Mutational analysis of a minibinder designed against YbeY

The target was the bacterial endoribonuclease YbeY, with the sequence: MSADLGDVPAALAPVVAAALRGAGVDDGHLSVELVGSGRIRELNRDHRGRDRPTDVLAFPVDGAGPSAGPRELGDVVICPEHASDVDEAAVHGVLHLCGYDHEADGGEMLALQRRILAGLRGDAAEGGDEAGA

The starting minibinder had the sequence: QAGATALEFLAKRVERLRKRYPEADKDEDFNLALEKVIEKAAEALEKREDAGEPPDPKEFAEEVREFYAELRKEIAVYVAPDYGARLEVRRV

Here is the predicted structure of the unmutated complex.
Amino acid sequence: MSADLGDVPAALAPVVAAALRGAGVDDGHLSVELVGSGRIRELNRDHRGRDRPTDVLAFPVDGAGPSAGPRELGDVVICPEHASDVDEAAVHGVLHLCGYDHEADGGEMLALQRRILAGLRGDAAEGGDEAGA
Amino acid sequence: QAGATALEFLAKRVERLRKRYPEADKDEDFNLALEKVIEKAAEALEKREDAGEPPDPKEFAEEVREFYAELRKEIAVYVAPDYGARLEVRRV
């Protein structure tokens, strides 16, 4: 993997790397920023027209397709006060930067997200149980 | 407000380009290109504000993304993997 994670908090770098691997993206730059409730409410209003707090927002640029120059995936913004699982929020945001859209697909994004998170927690070693059924 | 958010992210992305490519950051044309993209985005925001009606936030974000895409195409030679090595050879 040749992705540039220098603008990702160190604690989240393994999570972001796992999400990129799961999405099949092996290059590019992205940033992840943690913000307070007021800030993410402003961003949600300005970006999606929803004047309320949320757990994560993504601001994609190039996506996973061809890029004219160095790939820029974009920015993920997470509000820990509203994210019940910051790792999950980070995976969710990164998949959006890679072009997934869970509001327009048949469940592909959320299934991939669950698989990535399970791998990070080691649930795959235990994961024969009915949790997904 | 949507405009200020989009410009803020653009400015951060531009600053990161300078830090990632320190040899390119010494080039006057590289720096001019970076400054122009900020000016273009600011002018686009001013036009929206002068119209007196907030457009869809996604429309402005897409416009800024297009400006940024053109920037990255314009600077591609400066950010090629061997740019720094080429500069050192020319000095000898």

All structures and outcomes described here were predicted by a model, and none was measured in an experiment.

The first variant combined the binder mutations T5E, R16M and Y68M, which were predicted to destabilize the complex severely. The model could not place it reliably on the target. In the starting design, T5 had hydrogen-bonded to target D46, Y68 had rested against target V61 and E72, and R16 had formed salt bridges with target D7 and D75 and a hydrogen bond to target S31. Removing a positive charge from one acidic patch and adding a negative charge beside another were both plausible liabilities.

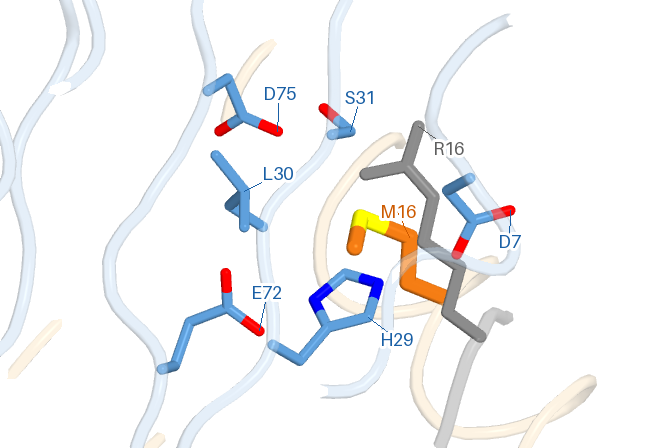
R16M, superposed on the earlier design's pose near target D7, H29, S31 and D75, with the old side chain in gray, the new one in orange and target residues in blue. Each close-up shows one of several predicted models, with close polar atoms joined by dashes; the text counts only contacts that most of the models share.

A2Y left predicted binding essentially unchanged and was not kept. A2, in the loop preceding the binder's first helix, had touched target D46, whereas the tyrosine found no consistent partner. That contact therefore appeared to matter little.

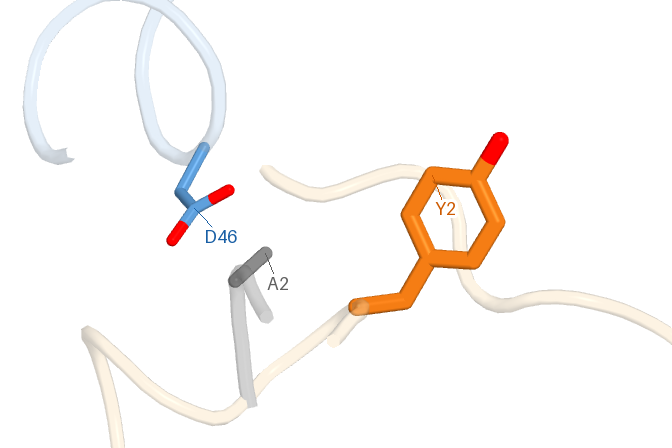
A2Y beside target D46.

With T5D, F9A and K58Q, the binder was much less likely to bind, by the model, and no reliable binding mode emerged. F9, in the first helix, had lain against target L43, F59, D75 and V77, a largely hydrophobic surface that alanine is too small to cover. T5D again put an acid at the position facing target D46, while K58 had only grazed target H47. The separate effects could not be resolved.

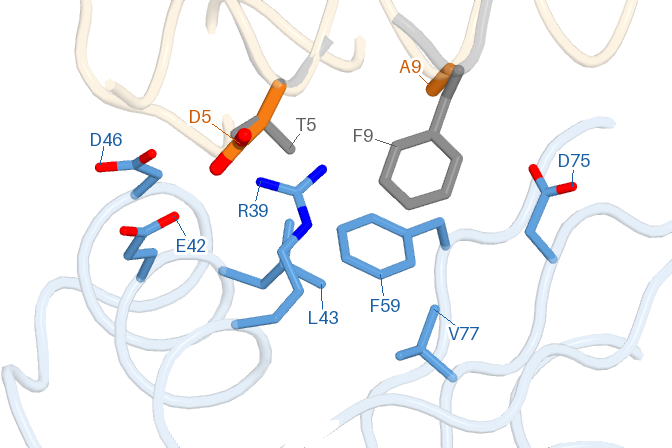
F9A and T5D, superposed on the earlier design's pose near target L43, D46, F59 and V77.

The variant carrying T5V, K19R and V89L was expected to be a stronger binder. V5 exchanged the threonine's hydrogen bond to target D46 for nonpolar contact with target L43. R19 formed a salt bridge with target D7, where the lysine had made no lasting contact, and position 89 stayed off the interface. Either new interaction could have accounted for the gain. All three mutations were carried forward as the best design so far.

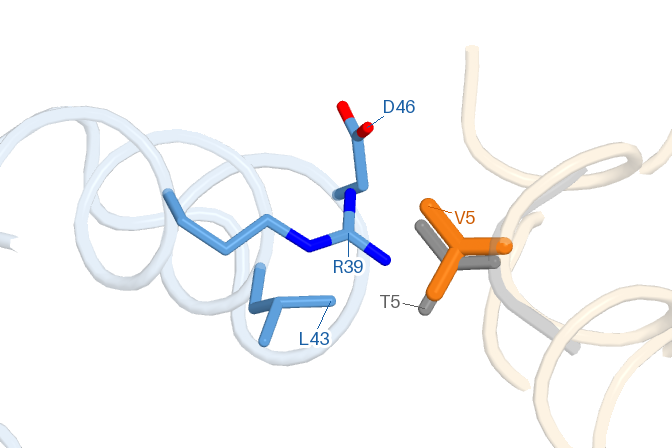
T5V near target R39, L43 and D46.

Y68M, now tested alone, made no appreciable difference to predicted binding and was not retained. The methionine, in the binder's fourth helix, gave up the tyrosine's contacts with target V61 and E72. This tolerance suggested that the first variant had suffered mainly from T5E, R16M or both.

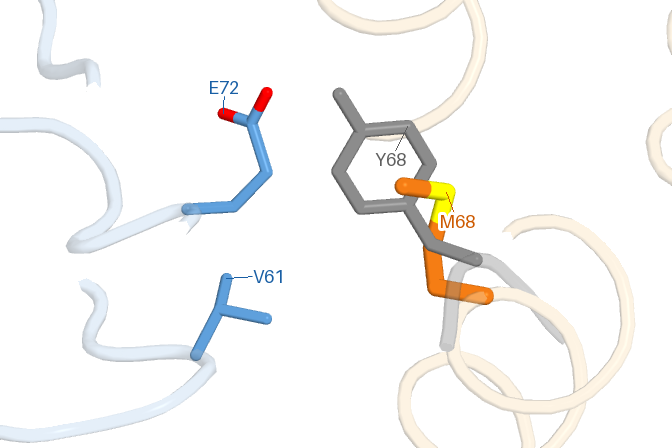
Y68M near target V61 and E72.

Predicted binding was sharply reduced by R13M. From the first helix, R13 had formed a salt bridge with target D75 and a hydrogen bond to the backbone of target F59. Methionine is also long and flexible, but it has neither the charge nor the hydrogen-bond donors, and it made no persistent contact. Because this was a single mutation, it pointed directly to the importance of the arginine's polar end.

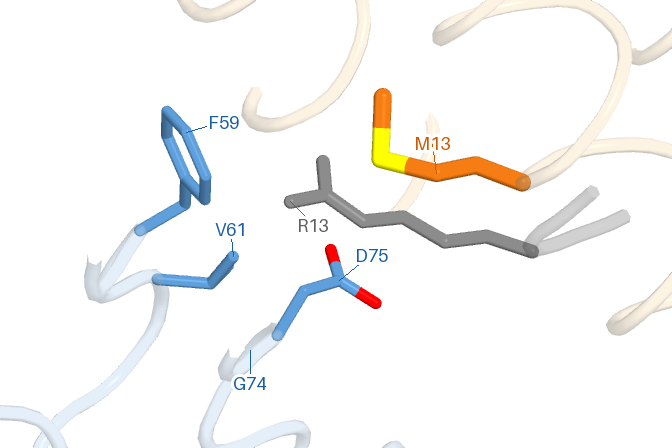
R13M near target F59, V61 and D75.

Together, A2E, V5F and R20K gave a poorer predicted binder. F5 contacted target D46, H47 and F59 in place of L43, and binder F9 lost its contact with target V77, suggesting that the larger ring disturbed the neighboring fit. K20 kept a salt bridge with target D4 but lacked the arginine's bridge to target E72 and its contact with target H29. E2 did not engage the target. No single mutation could be held responsible.

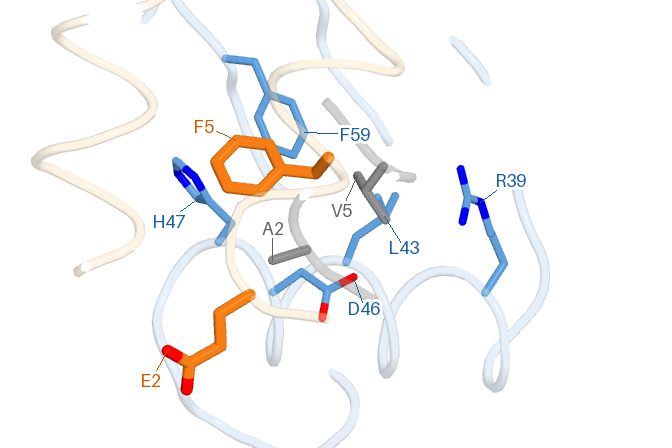
V5F and A2E near target L43, D46, H47 and F59.

After F9M, predicted binding was about the same, and phenylalanine was kept. The methionine still reached target F59 and D75, although not L43 or V77, and binder Y68 and R72 lost contact with target E72. A long, flexible hydrophobic side chain apparently covered enough of this patch to stand in for the ring.

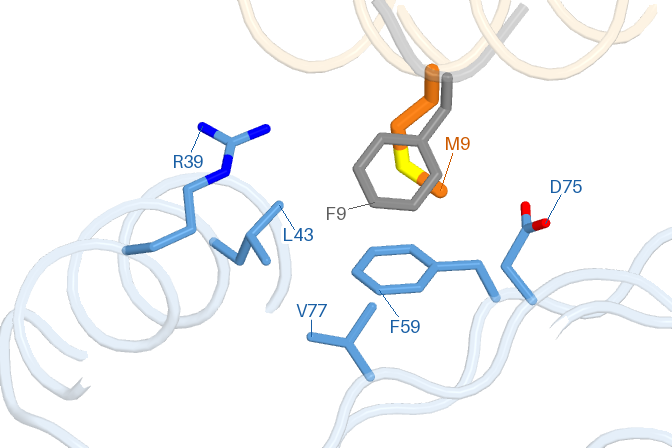
F9M near target L43, F59, D75 and V77.

K12F was predicted to destabilize the complex. K12, in the first helix, had formed a salt bridge with target E33, although it also lay near the like charge of target R39. The phenylalanine merely brushed E33. The salt bridge seemed to be worth more than any relief from repulsion, and the ring gained little on this charged surface.

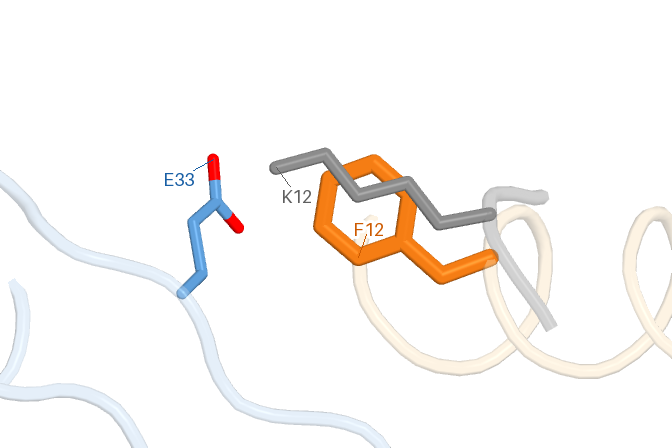
K12F beside target E33.

R72S improved predicted binding. R72, in the fourth helix, had formed a salt bridge with target D62, hydrogen-bonded to the backbone of target P70 and touched target E72. The serine contacted only target G69, while binder R13 gained a contact with target V61. The loss of polar interactions did not readily explain an improvement, although a smaller side chain may have let the binder settle more comfortably against this target loop. The variant became the best design so far.

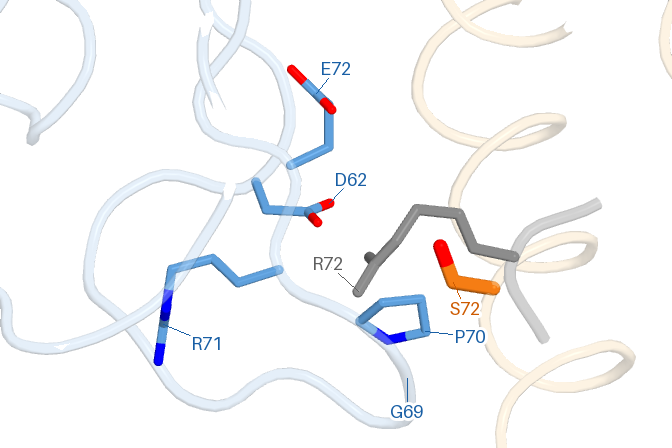
R72S near target D62, G69, P70 and E72.

The combination of V5I, E8R and R19N was expected to be a far weaker binder, and its position on the target was uncertain. E8R replaced the salt-bridge partner of target R39 with a like charge, and R19N removed the charge that had paired with target D7. V5I added slight bulk at a position touching target L43 and D46. The charge changes offered the simplest explanation, but neither was tested alone.

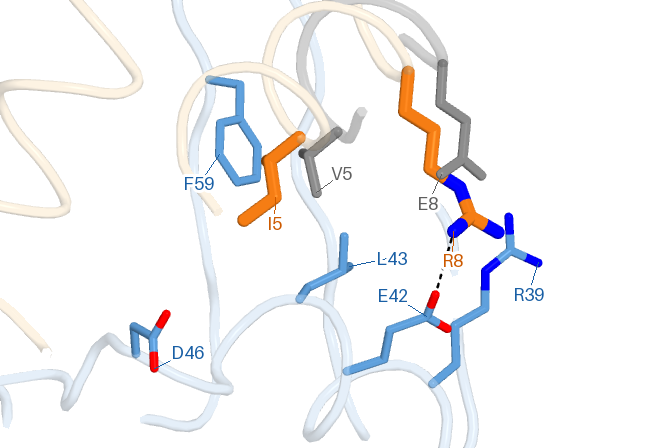
V5I and E8R near target R39, L43 and D46.

Next, A2P, K58Q and R65Q were predicted to stabilize the complex. Q58 lay against target H47, which the lysine had not consistently reached, and the adjacent binder residue P57 now contacted target D46 and H47. Q65 kept the arginine's contact with target V61 and added a hydrogen bond to the backbone of target P60. P2 made no regular contact. The neutral amides may have seated the fourth helix better, though the gain belonged to the set as a whole. All three mutations entered the best design so far.

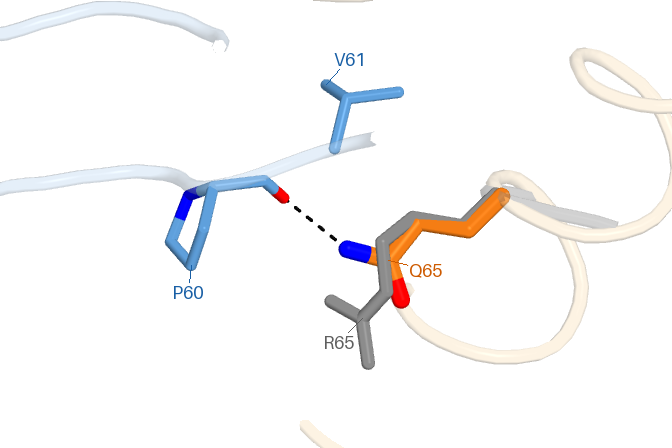
R65Q beside target P60 and V61.

F9L, R16E and Q58M produced a much poorer predicted binder, for which the model found no dependable placement. R16E put a negative charge between target D7 and D75, where arginine had paired with D75 and hydrogen-bonded to target S31, so repulsion was a likely contributor. The variant also shortened the hydrophobic side chain facing target F59 and replaced the glutamine next to target H47.

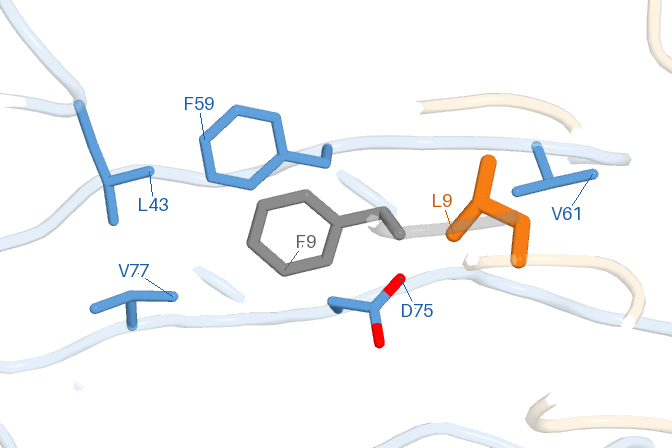
F9L, superposed on the earlier design's pose near target L43, F59, D75 and V77.

Predicted binding was also greatly reduced with R16S, R19E and V79I. S16 only skimmed target D7 and H29, losing the arginine's bonds to target S31 and D75. E19 lost the salt bridge with target D7, and binder R20 lost its own with target D4. Binder K12 picked up S31 and D75, evidently without making up the deficit. I79 touched target P70 as valine had, so the two lost arginines were the more likely cause.

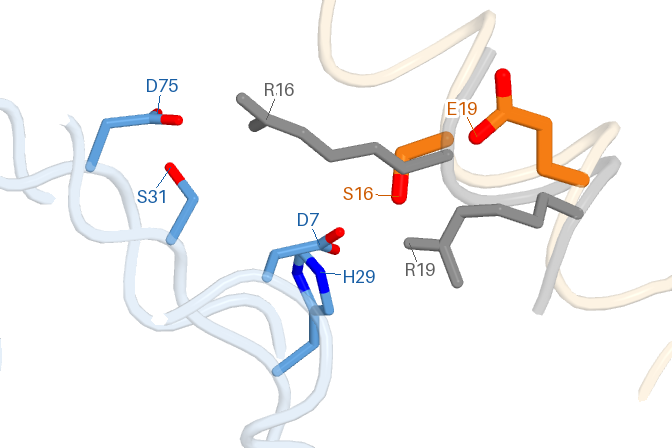
R16S and R19E near target D7, H29, S31 and D75.

A variant with F9V, R13Y and R20N was far less likely to bind, by the model, and could not be positioned with confidence. It removed the charge of R13, which had paired with target D75, and that of R20, which had paired with target D4 and E72. Valine also offered much less surface than F9 to target L43, F59 and V77. Given the result for R13M, losing R13 alone might have been sufficient.

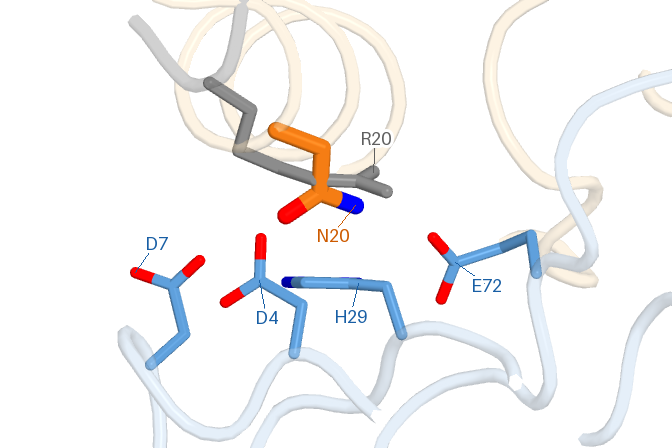
R20N, superposed on the earlier design's pose near target D4, H29 and E72.

F9L, R19H and V79Y were predicted to destabilize the complex strongly. L9 retained target F59 and D75 but lost L43 and V77. H19 did not maintain the salt bridge with target D7, although binder R16 gained one, and Y79 contacted target G69 as well as P70. Methionine at position 9 had lost the same contacts without penalty, so the contacts did not fully explain this result. The shape of leucine, the loss of R19 or the bulk of Y79 could each have contributed.

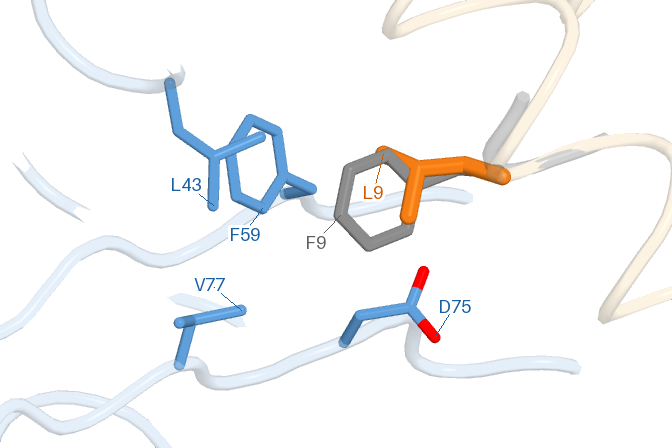
F9L near target L43, F59, D75 and V77.

With R16E, Y68F and K73W, the design was expected to be a much weaker binder, and no well-defined complex was obtained. Glutamate again replaced the arginine beside target D7 and D75. Y68F was a mild change at a position that had tolerated methionine, whereas K73W introduced a large ring where lysine had touched target A68. Charge reversal at position 16 was the leading suspect, but an effect of the tryptophan could not be excluded.

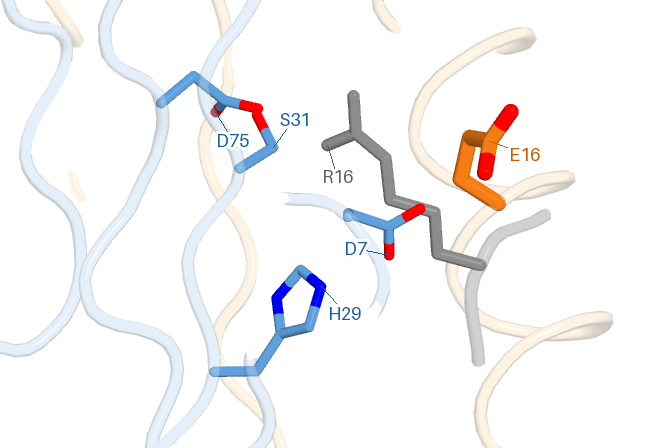
R16E, superposed on the earlier design's pose near target D7, S31 and D75.

R13W, P55I and A69G lowered predicted binding substantially. W13 contacted target V61 and E72 and hydrogen-bonded to target D75, but it lacked the salt bridge and the bond to the backbone of target F59. Nearby, binder F9 lost target L43 and V77. Positions 55 and 69 did not contact the target, though they could have affected the binder's fold. As with R13M, a neutral side chain seemed unable to replace this arginine.

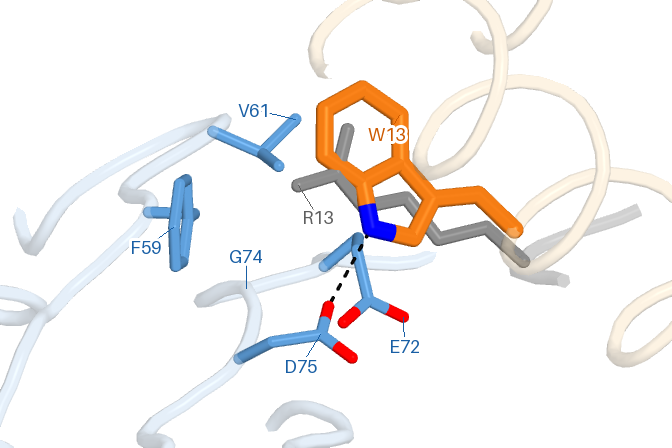
R13W near target F59, V61, E72 and D75.

The set V5F, K12S and R19E gave a far poorer predicted binder with no trustworthy binding mode. K12S removed the salt bridge with target E33, and R19E turned the partner of target D7 into a like charge. V5F put a large ring where valine had fitted against target L43, D46 and F59. Each position had been altered in earlier unfavorable variants, and their contributions here could not be separated.

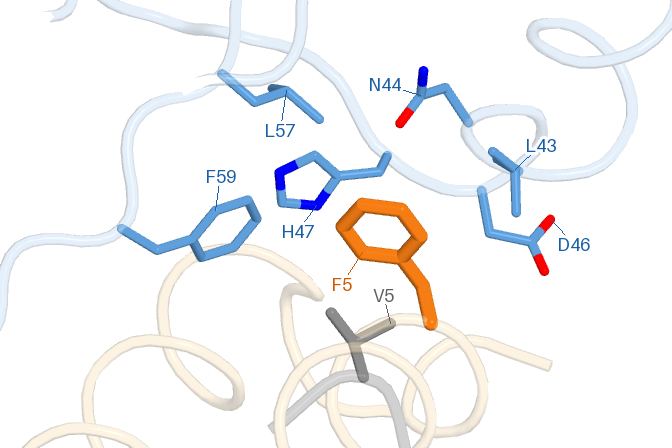
V5F near target L43, D46, H47 and F59.

The best design overall carried A2P, T5V, K19R, K58Q, R65Q, R72S and V89L. It was expected to be a much stronger binder than the starting design, and its interface was modelled with confidence.

Its sequence was: QPGAVALEFLAKRVERLRRRYPEADKDEDFNLALEKVIEKAAEALEKREDAGEPPDPQEFAEEVQEFYAELSKEIAVYVAPDYGARLELRRV

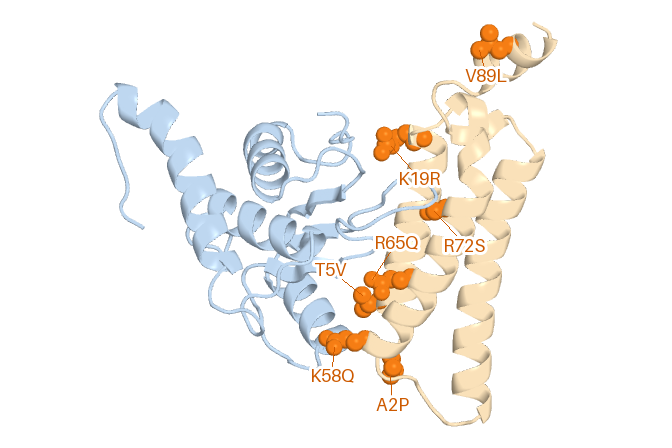
The final complex, with the target in pale blue, the binder in pale orange and side chains that differ from the starting design as orange spheres.

The predictions favored a binder whose first helix presented positive charges to the acidic surface of YbeY. The clearest requirements were arginine at binder position 13, for target D75 and the F59 backbone, and lysine at position 12, for target E33. Binder R16, R19 and R20 served target D75, D7, D4 and E72, and binder E8 complemented target R39, although these positions were changed only in combinations. The hydrophobic patch formed by target L43, F59 and V77 was best matched by a compact valine at binder position 5 and phenylalanine or methionine at position 9.

On the fourth helix, the predictions favored serine over arginine at binder position 72, facing the target loop around G69. Glutamines at positions 58 and 65, beside target H47 and P60, were favored as part of a set, while positions 2 and 68 tolerated change. The model disfavored variants that neutralized or reversed the first helix's interface charges, placed an acid or a bulky ring at position 5, or put alanine, valine or leucine at position 9, though most of that evidence came from combined mutations.